# Review of nanobody variants against phosphocarrier protein HPr

Target, phosphocarrier protein HPr: MKKFNYIIKDQIGIHARPASLLVKKAQKYESKVTIESKGESSDAKKLMAVLSMGIKCGDEVIITIEGNDENQVYTELPNFFSEHL

Starting nanobody (VHH): QVQLVETGGGLVQPGGSLRLSCTASGFTFIILSMRWVRQAPGKGLEWLSGIELVTRYITYADSVKGRFTISRDNAKNTLYLQMNSLQPDDTAVYFCAAMVLYLDEDTGTEYVTEYWGQGTQVTVSS

The site combines an HPr loop carrying I12 and H15 with helical surface around A16, R17 and S20 and around L47, M48 and L51. Numbering is sequential along each chain, with no antibody scheme. All structures and binding outcomes here are computed, and none rests on a measured affinity.

In the starting nanobody, L32 of CDR1 lies against target A16 and L51, while R35 sits near the like charge of target R17. In CDR2, E52 rests on target H15 and hydrogen bonds to the backbone of target A16, V54 meets target L51, and Y57 and T59 cover target I12. CDR3 places M99 on target A16 and R17, L101 on target M48 and V112 on target S20. Its E110 touches target K46 and L47 and hydrogen bonds to the latter's backbone, and E114 forms a salt bridge with target R17.

Each design is made from, and compared with, the baseline, meaning the best design so far.

1. E114D, in CDR3, is predicted to bind better and becomes the baseline. The glutamate forms a salt bridge with target R17, whereas the aspartate, equally charged but one methylene shorter, holds no steady target contact in this model. The contacts do not explain the gain.

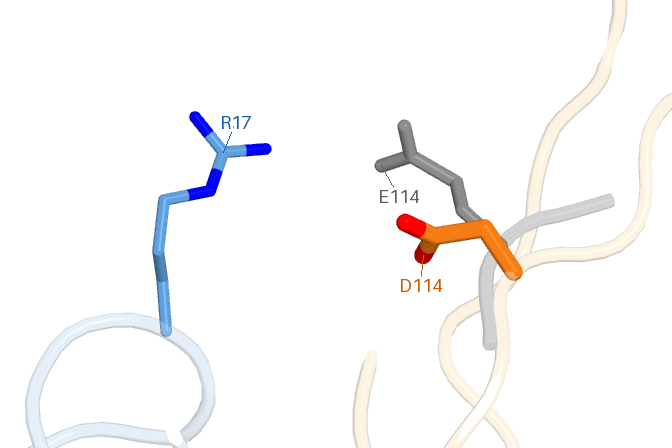
E114D beside target R17, with the old side chain in gray, the new one in orange and target residues in blue, as in all close-ups. Dashes in these pictures mark polar contacts in a single prediction; a bond that most other predictions lack is treated as absent in the text.

2. M99T, in CDR3, brings a large predicted loss. Methionine lies against target A16 and R17, and with threonine the nanobody can no longer be placed on HPr with confidence. A short, branched, polar side chain probably cannot cover the surface that methionine reaches.

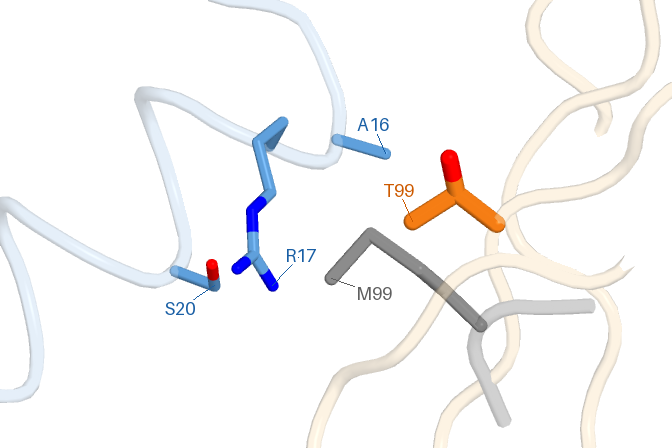
M99T with target A16, R17 and S20.

3. T107S leaves predicted binding essentially unchanged, and the baseline keeps threonine. Neither residue makes a lasting target contact from this CDR3 position, so the methyl group that distinguishes them appears to matter little.

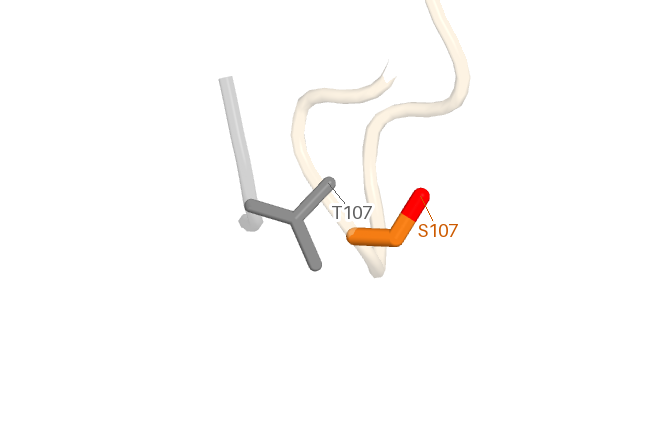
T107S, with no target residue near enough to draw.

4. R35N, in CDR1, is predicted to bind about as well as the baseline and is not carried forward. Asparagine removes the positive charge near target R17 but forms no steady contact of its own. Any repulsion between the arginines seems either small or offset by something else that R35 provides.

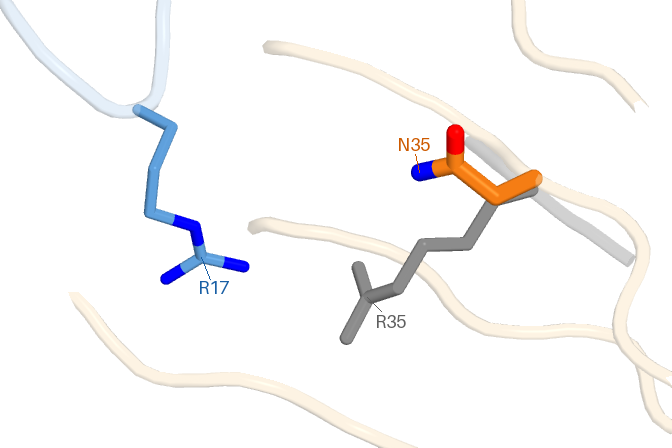
R35N with target R17.

5. L32V, in CDR1, is predicted to bind worse. Leucine touches target L51 in this baseline, while the shorter valine meets target L47. Elsewhere, binder E52 gains a hydrogen bond to target H15 and contact with target A16, binder V54 reaches target M48, and binder E110 loses its packing against target L47. The interface appears to rearrange around valine without making up for the leucine.

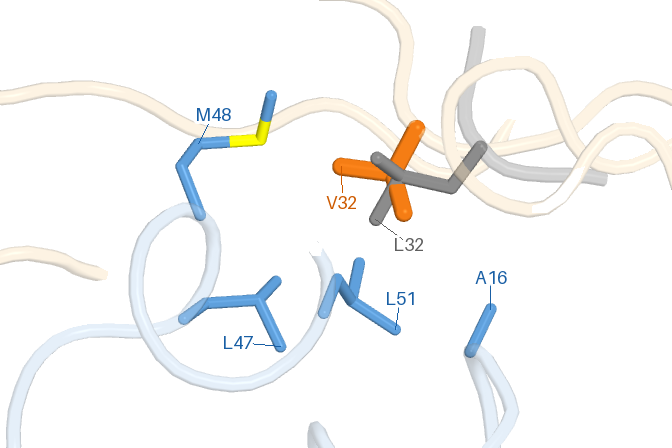
L32V among target A16, L47, M48 and L51.

6. With L32F the predicted loss is large. Leucine's contact with target L51 gives way to a complex too uncertain to interpret. Phenylalanine is also hydrophobic, so the likely difficulty is shape, with a broad, rigid ring fitting poorly against these helices.

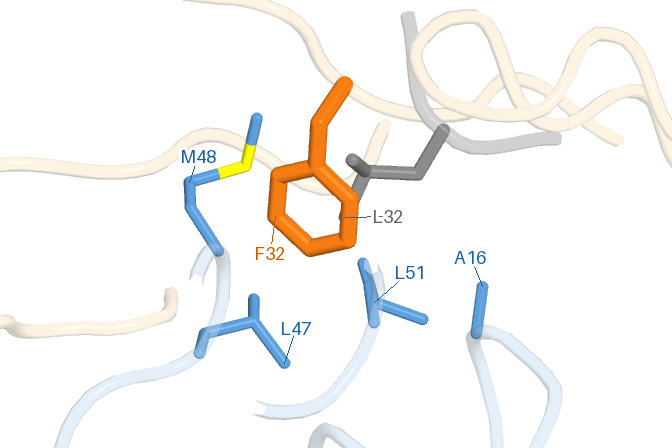
L32F with target A16, L47, M48 and L51.

7. L32D is predicted to bind far worse. Where leucine rests on target L51, aspartate yields no reliable binding arrangement. A carboxylate facing this nonpolar patch would probably have to shed water without finding a polar partner in return.

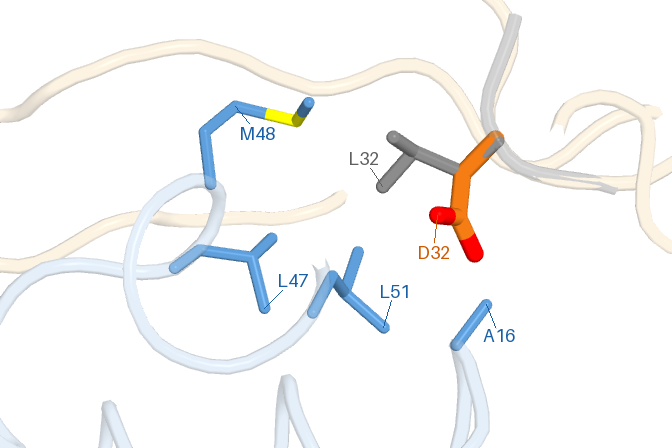
L32D in an overlay with target A16, L47, M48 and L51.

8. M99Y gives a predicted loss. Tyrosine keeps methionine's contacts with target A16 and R17 and adds a hydrogen bond to target S20, and binder R35 is no longer close to target R17. These changes look favorable, so they do not account for the result. One possibility is that seating the hydroxyl costs more than its hydrogen bond returns.

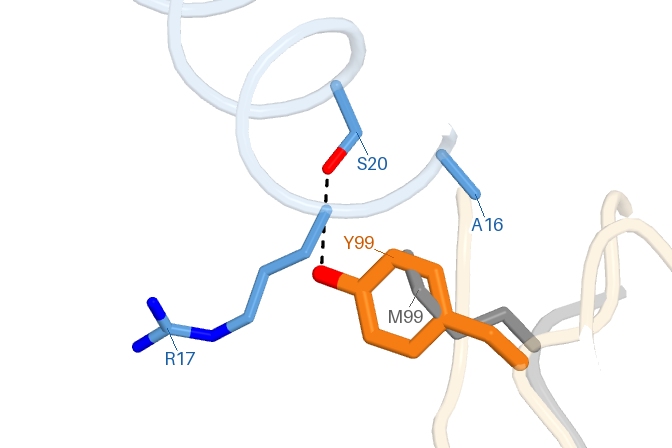
M99Y beside target A16, R17 and S20.

9. E110F, in CDR3, produces a large predicted gain and joins E114D in the baseline. Glutamate touches target L47 and hydrogen bonds to its backbone. Phenylalanine stays against L47 while spreading across target S20, V23, K24 and Q27, and its own backbone hydrogen bonds to K24. Binder L101 also reaches target L47 and the backbone of binder G108 bonds to target Q27, although binder L32 leaves target L51. The ring likely suits the nonpolar surface offered by V23, L47 and the carbon chains of their polar neighbors.

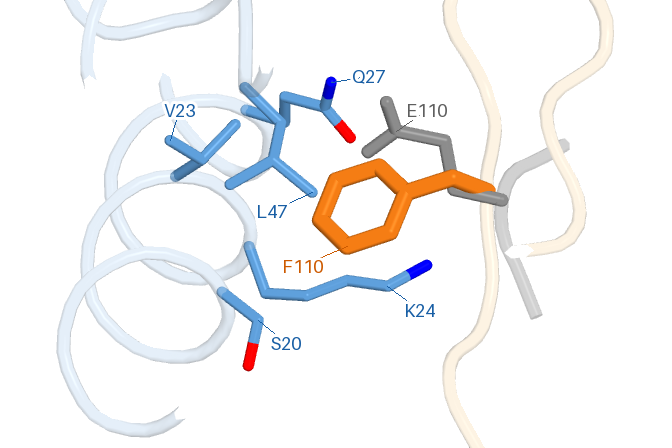
E110F in an overlay with target S20, V23, K24, Q27 and L47.

10. L32F, now on the baseline carrying F110, is again predicted to bind far worse. Leucine here contacts target A16, and the phenylalanine variant has no dependable placement. The same result in both backgrounds suggests that the poor fit is local to position 32.

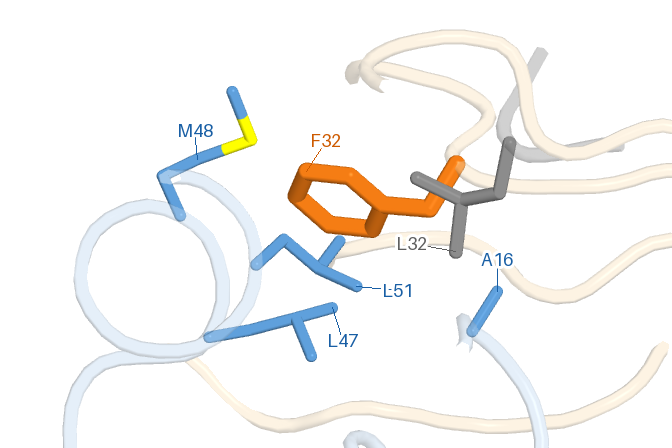
L32F surrounded by target A16, L47, M48 and L51.

11. Y57H, in CDR2, causes a large predicted loss. Tyrosine lies against target I12, and with histidine the model settles on no trustworthy complex. The smaller, more polar ring may be an inadequate cover for this hydrophobic loop residue.

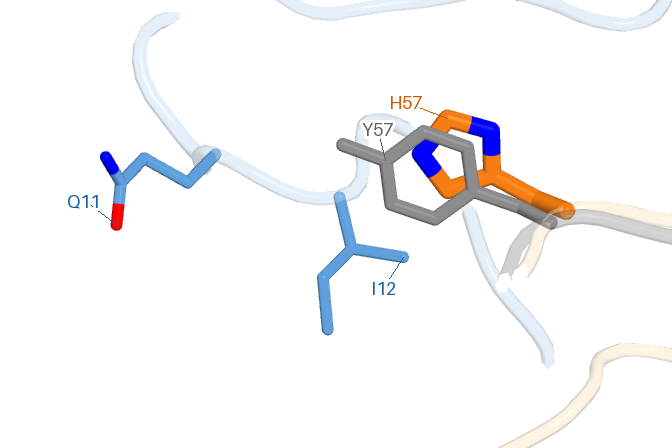
Y57H near target Q11 and I12.

12. F110Y is predicted to bind far worse. Tyrosine retains none of phenylalanine's steady contacts with target S20, V23, K24, Q27 and L47. The backbone hydrogen bond to target K24 goes, as does the one from binder G108 to target Q27. Since only a hydroxyl is added, the ring tip probably sits where there is no room or no partner for it.

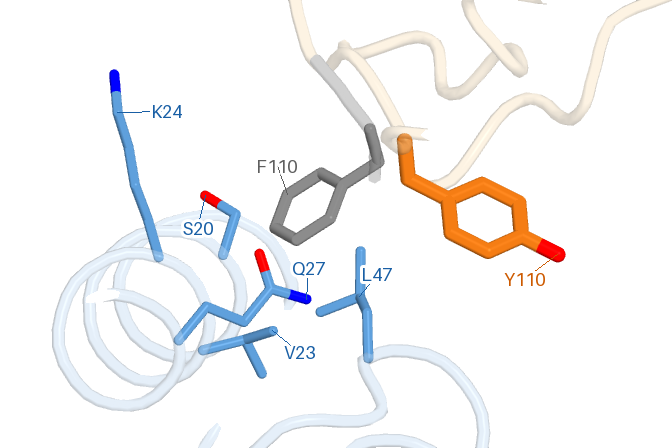
F110Y with target S20, V23, K24, Q27 and L47.

13. S33Y, in CDR1, leads to a large predicted loss. Serine only grazes target A16, and the tyrosine variant cannot be positioned with confidence. Light contact need not mean spare room, and the large ring may crowd either HPr or the nanobody's own loops.

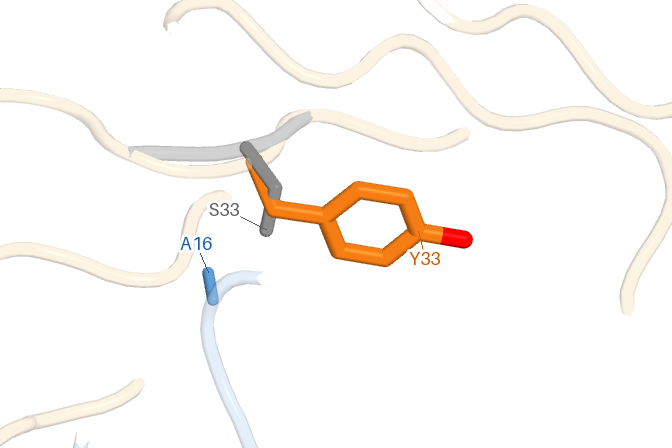
S33Y in an overlay with target A16.

14. M99F is predicted to bind better and is carried forward with E110F+E114D. Phenylalanine preserves methionine's contacts with target A16 and R17 and extends to target S20, while binder L32 regains target L51. A flat nonpolar ring plausibly covers this helix more fully. The contrast with M99Y points to the hydroxyl as a liability, though tyrosine is tested on a different baseline, one without F110.

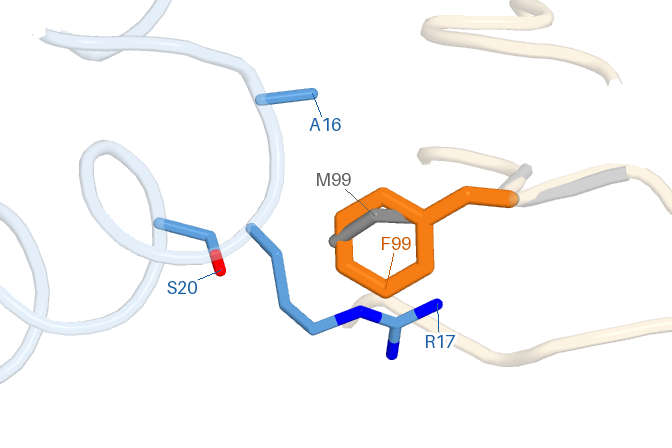
M99F with target A16, R17 and S20.

15. F110E, which restores the starting residue, is predicted to bind far worse. The ring's packing on target S20, V23, K24, Q27 and L47 and the backbone bond to K24 disappear, and glutamate finds no steady contact instead. Binder G108 loses its bond to target Q27, and binder L32 loses target L51. This supports the reading of F110 as an anchor for the contacts around it.

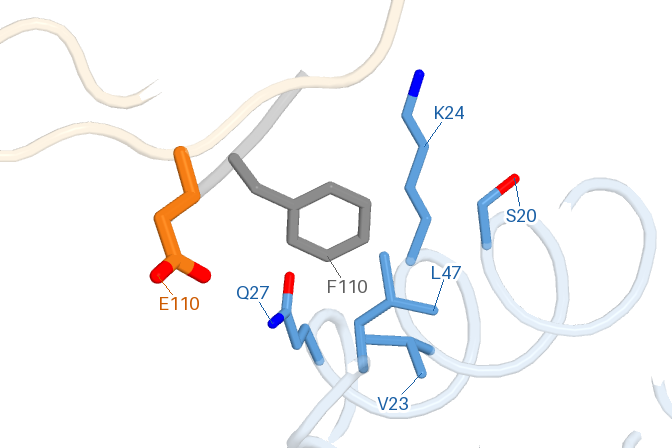
F110E beside target S20, V23, K24, Q27 and L47.

16. T55V, in CDR2, makes no clear difference to predicted binding, so threonine stays. Threonine just brushes target L51 and G54, whereas the similarly sized, nonpolar valine rests against target H15. Binder E52 gains a hydrogen bond to H15, but binder L32 loses target L51. These changes may roughly cancel.

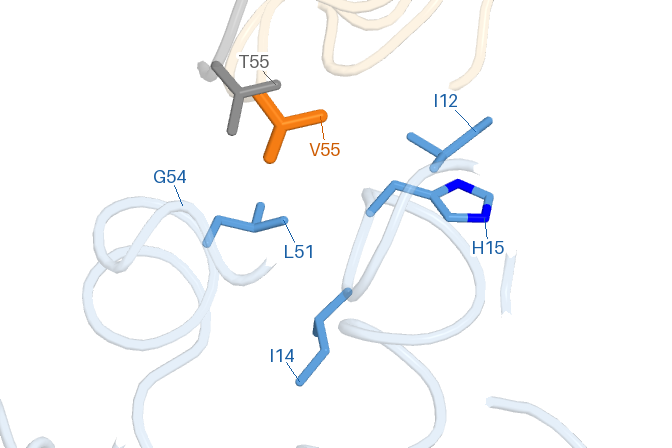
T55V among target I12, I14, H15, L51 and G54.

17. L101P, in CDR3, carries a large predicted loss. Leucine covers target L47 and M48, while proline touches target S20 and L47, and binder L32 also picks up L47. Binder G108 loses its backbone bond to target Q27, and binder F110 loses both its backbone bond to target K24 and its packing on Q27. Proline restricts the backbone and probably bends the loop out of the shape those contacts need.

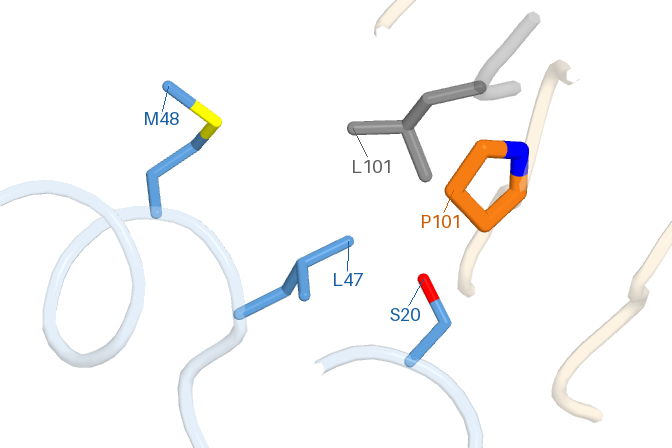
L101P with target S20, L47 and M48.

18. V112S is predicted to bind worse. At this CDR3 position valine sits against target S20, which the smaller serine scarcely reaches. The likely cost is lost packing, and no hydrogen bond between the serines appears in its place.

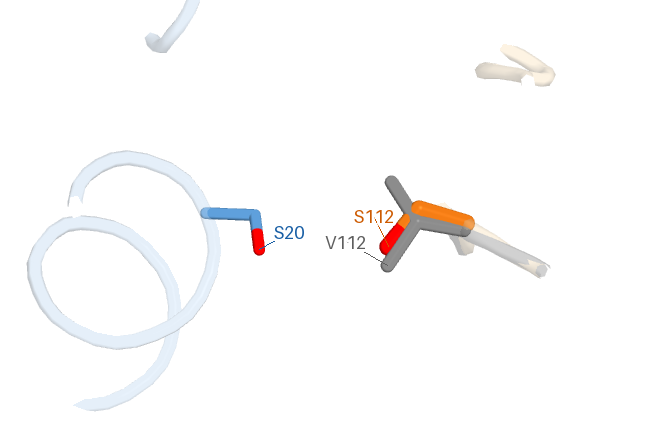
V112S next to target S20.

19. T113F, also in CDR3, results in a predicted loss. Neither threonine nor phenylalanine holds a steady contact with HPr, so the contacts offer no explanation. An effect on the base of the loop is possible.

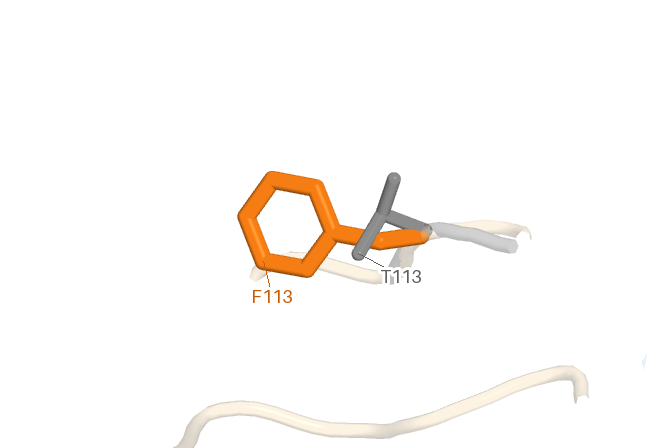
T113F, with no target residue close enough to show.

The best design overall is design 14, M99F+E110F+E114D, which is predicted to bind far better than the start and has a confidently modelled interface.

Its sequence: QVQLVETGGGLVQPGGSLRLSCTASGFTFIILSMRWVRQAPGKGLEWLSGIELVTRYITYADSVKGRFTISRDNAKNTLYLQMNSLQPDDTAVYFCAAFVLYLDEDTGTFYVTDYWGQGTQVTVSS

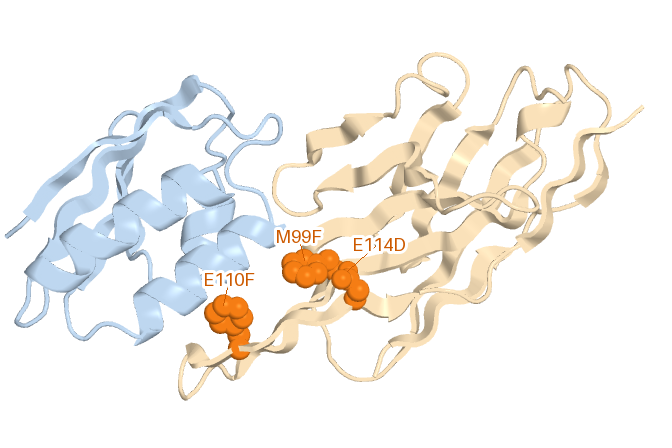
The whole final complex, with HPr in pale blue, the nanobody in pale orange and the side chains that differ from the start as orange spheres.

Against HPr, the predictions favor a CDR3 that lays nonpolar side chains across the helices. The clearest preference is phenylalanine at binder position 110, spanning target S20, V23, K24, Q27 and L47, with backbone hydrogen bonds from the loop to K24 and Q27. Phenylalanine is also favored at 99, over target A16, R17 and S20. Leucine at 101 covers target L47 and M48, and valine at 112 covers target S20. Aspartate is preferred to glutamate at 114. It forms a salt bridge with target R17 in the final model, but that bridge is absent when the mutation first enters, so the reason remains uncertain.

In the other loops, the predictions favor leucine at 32 against target A16 and L51, serine over a bulky ring at 33, and tyrosine at 57 on target I12. Binder E52, V54 and T59 also contribute contacts but are not varied here. The substitutions tried at 35, 55 and 107 are about neutral.

The changes to avoid, by these predictions, are a ring hydroxyl at 99 or 110, an acid at 32 or 110, valine or phenylalanine at 32, smaller polar residues at 57, 99 or 112, proline at 101, and the aromatic residues tried at 33 and 113. Across the series, close nonpolar fit appears to be a better guide to predicted binding than an added side-chain hydrogen bond.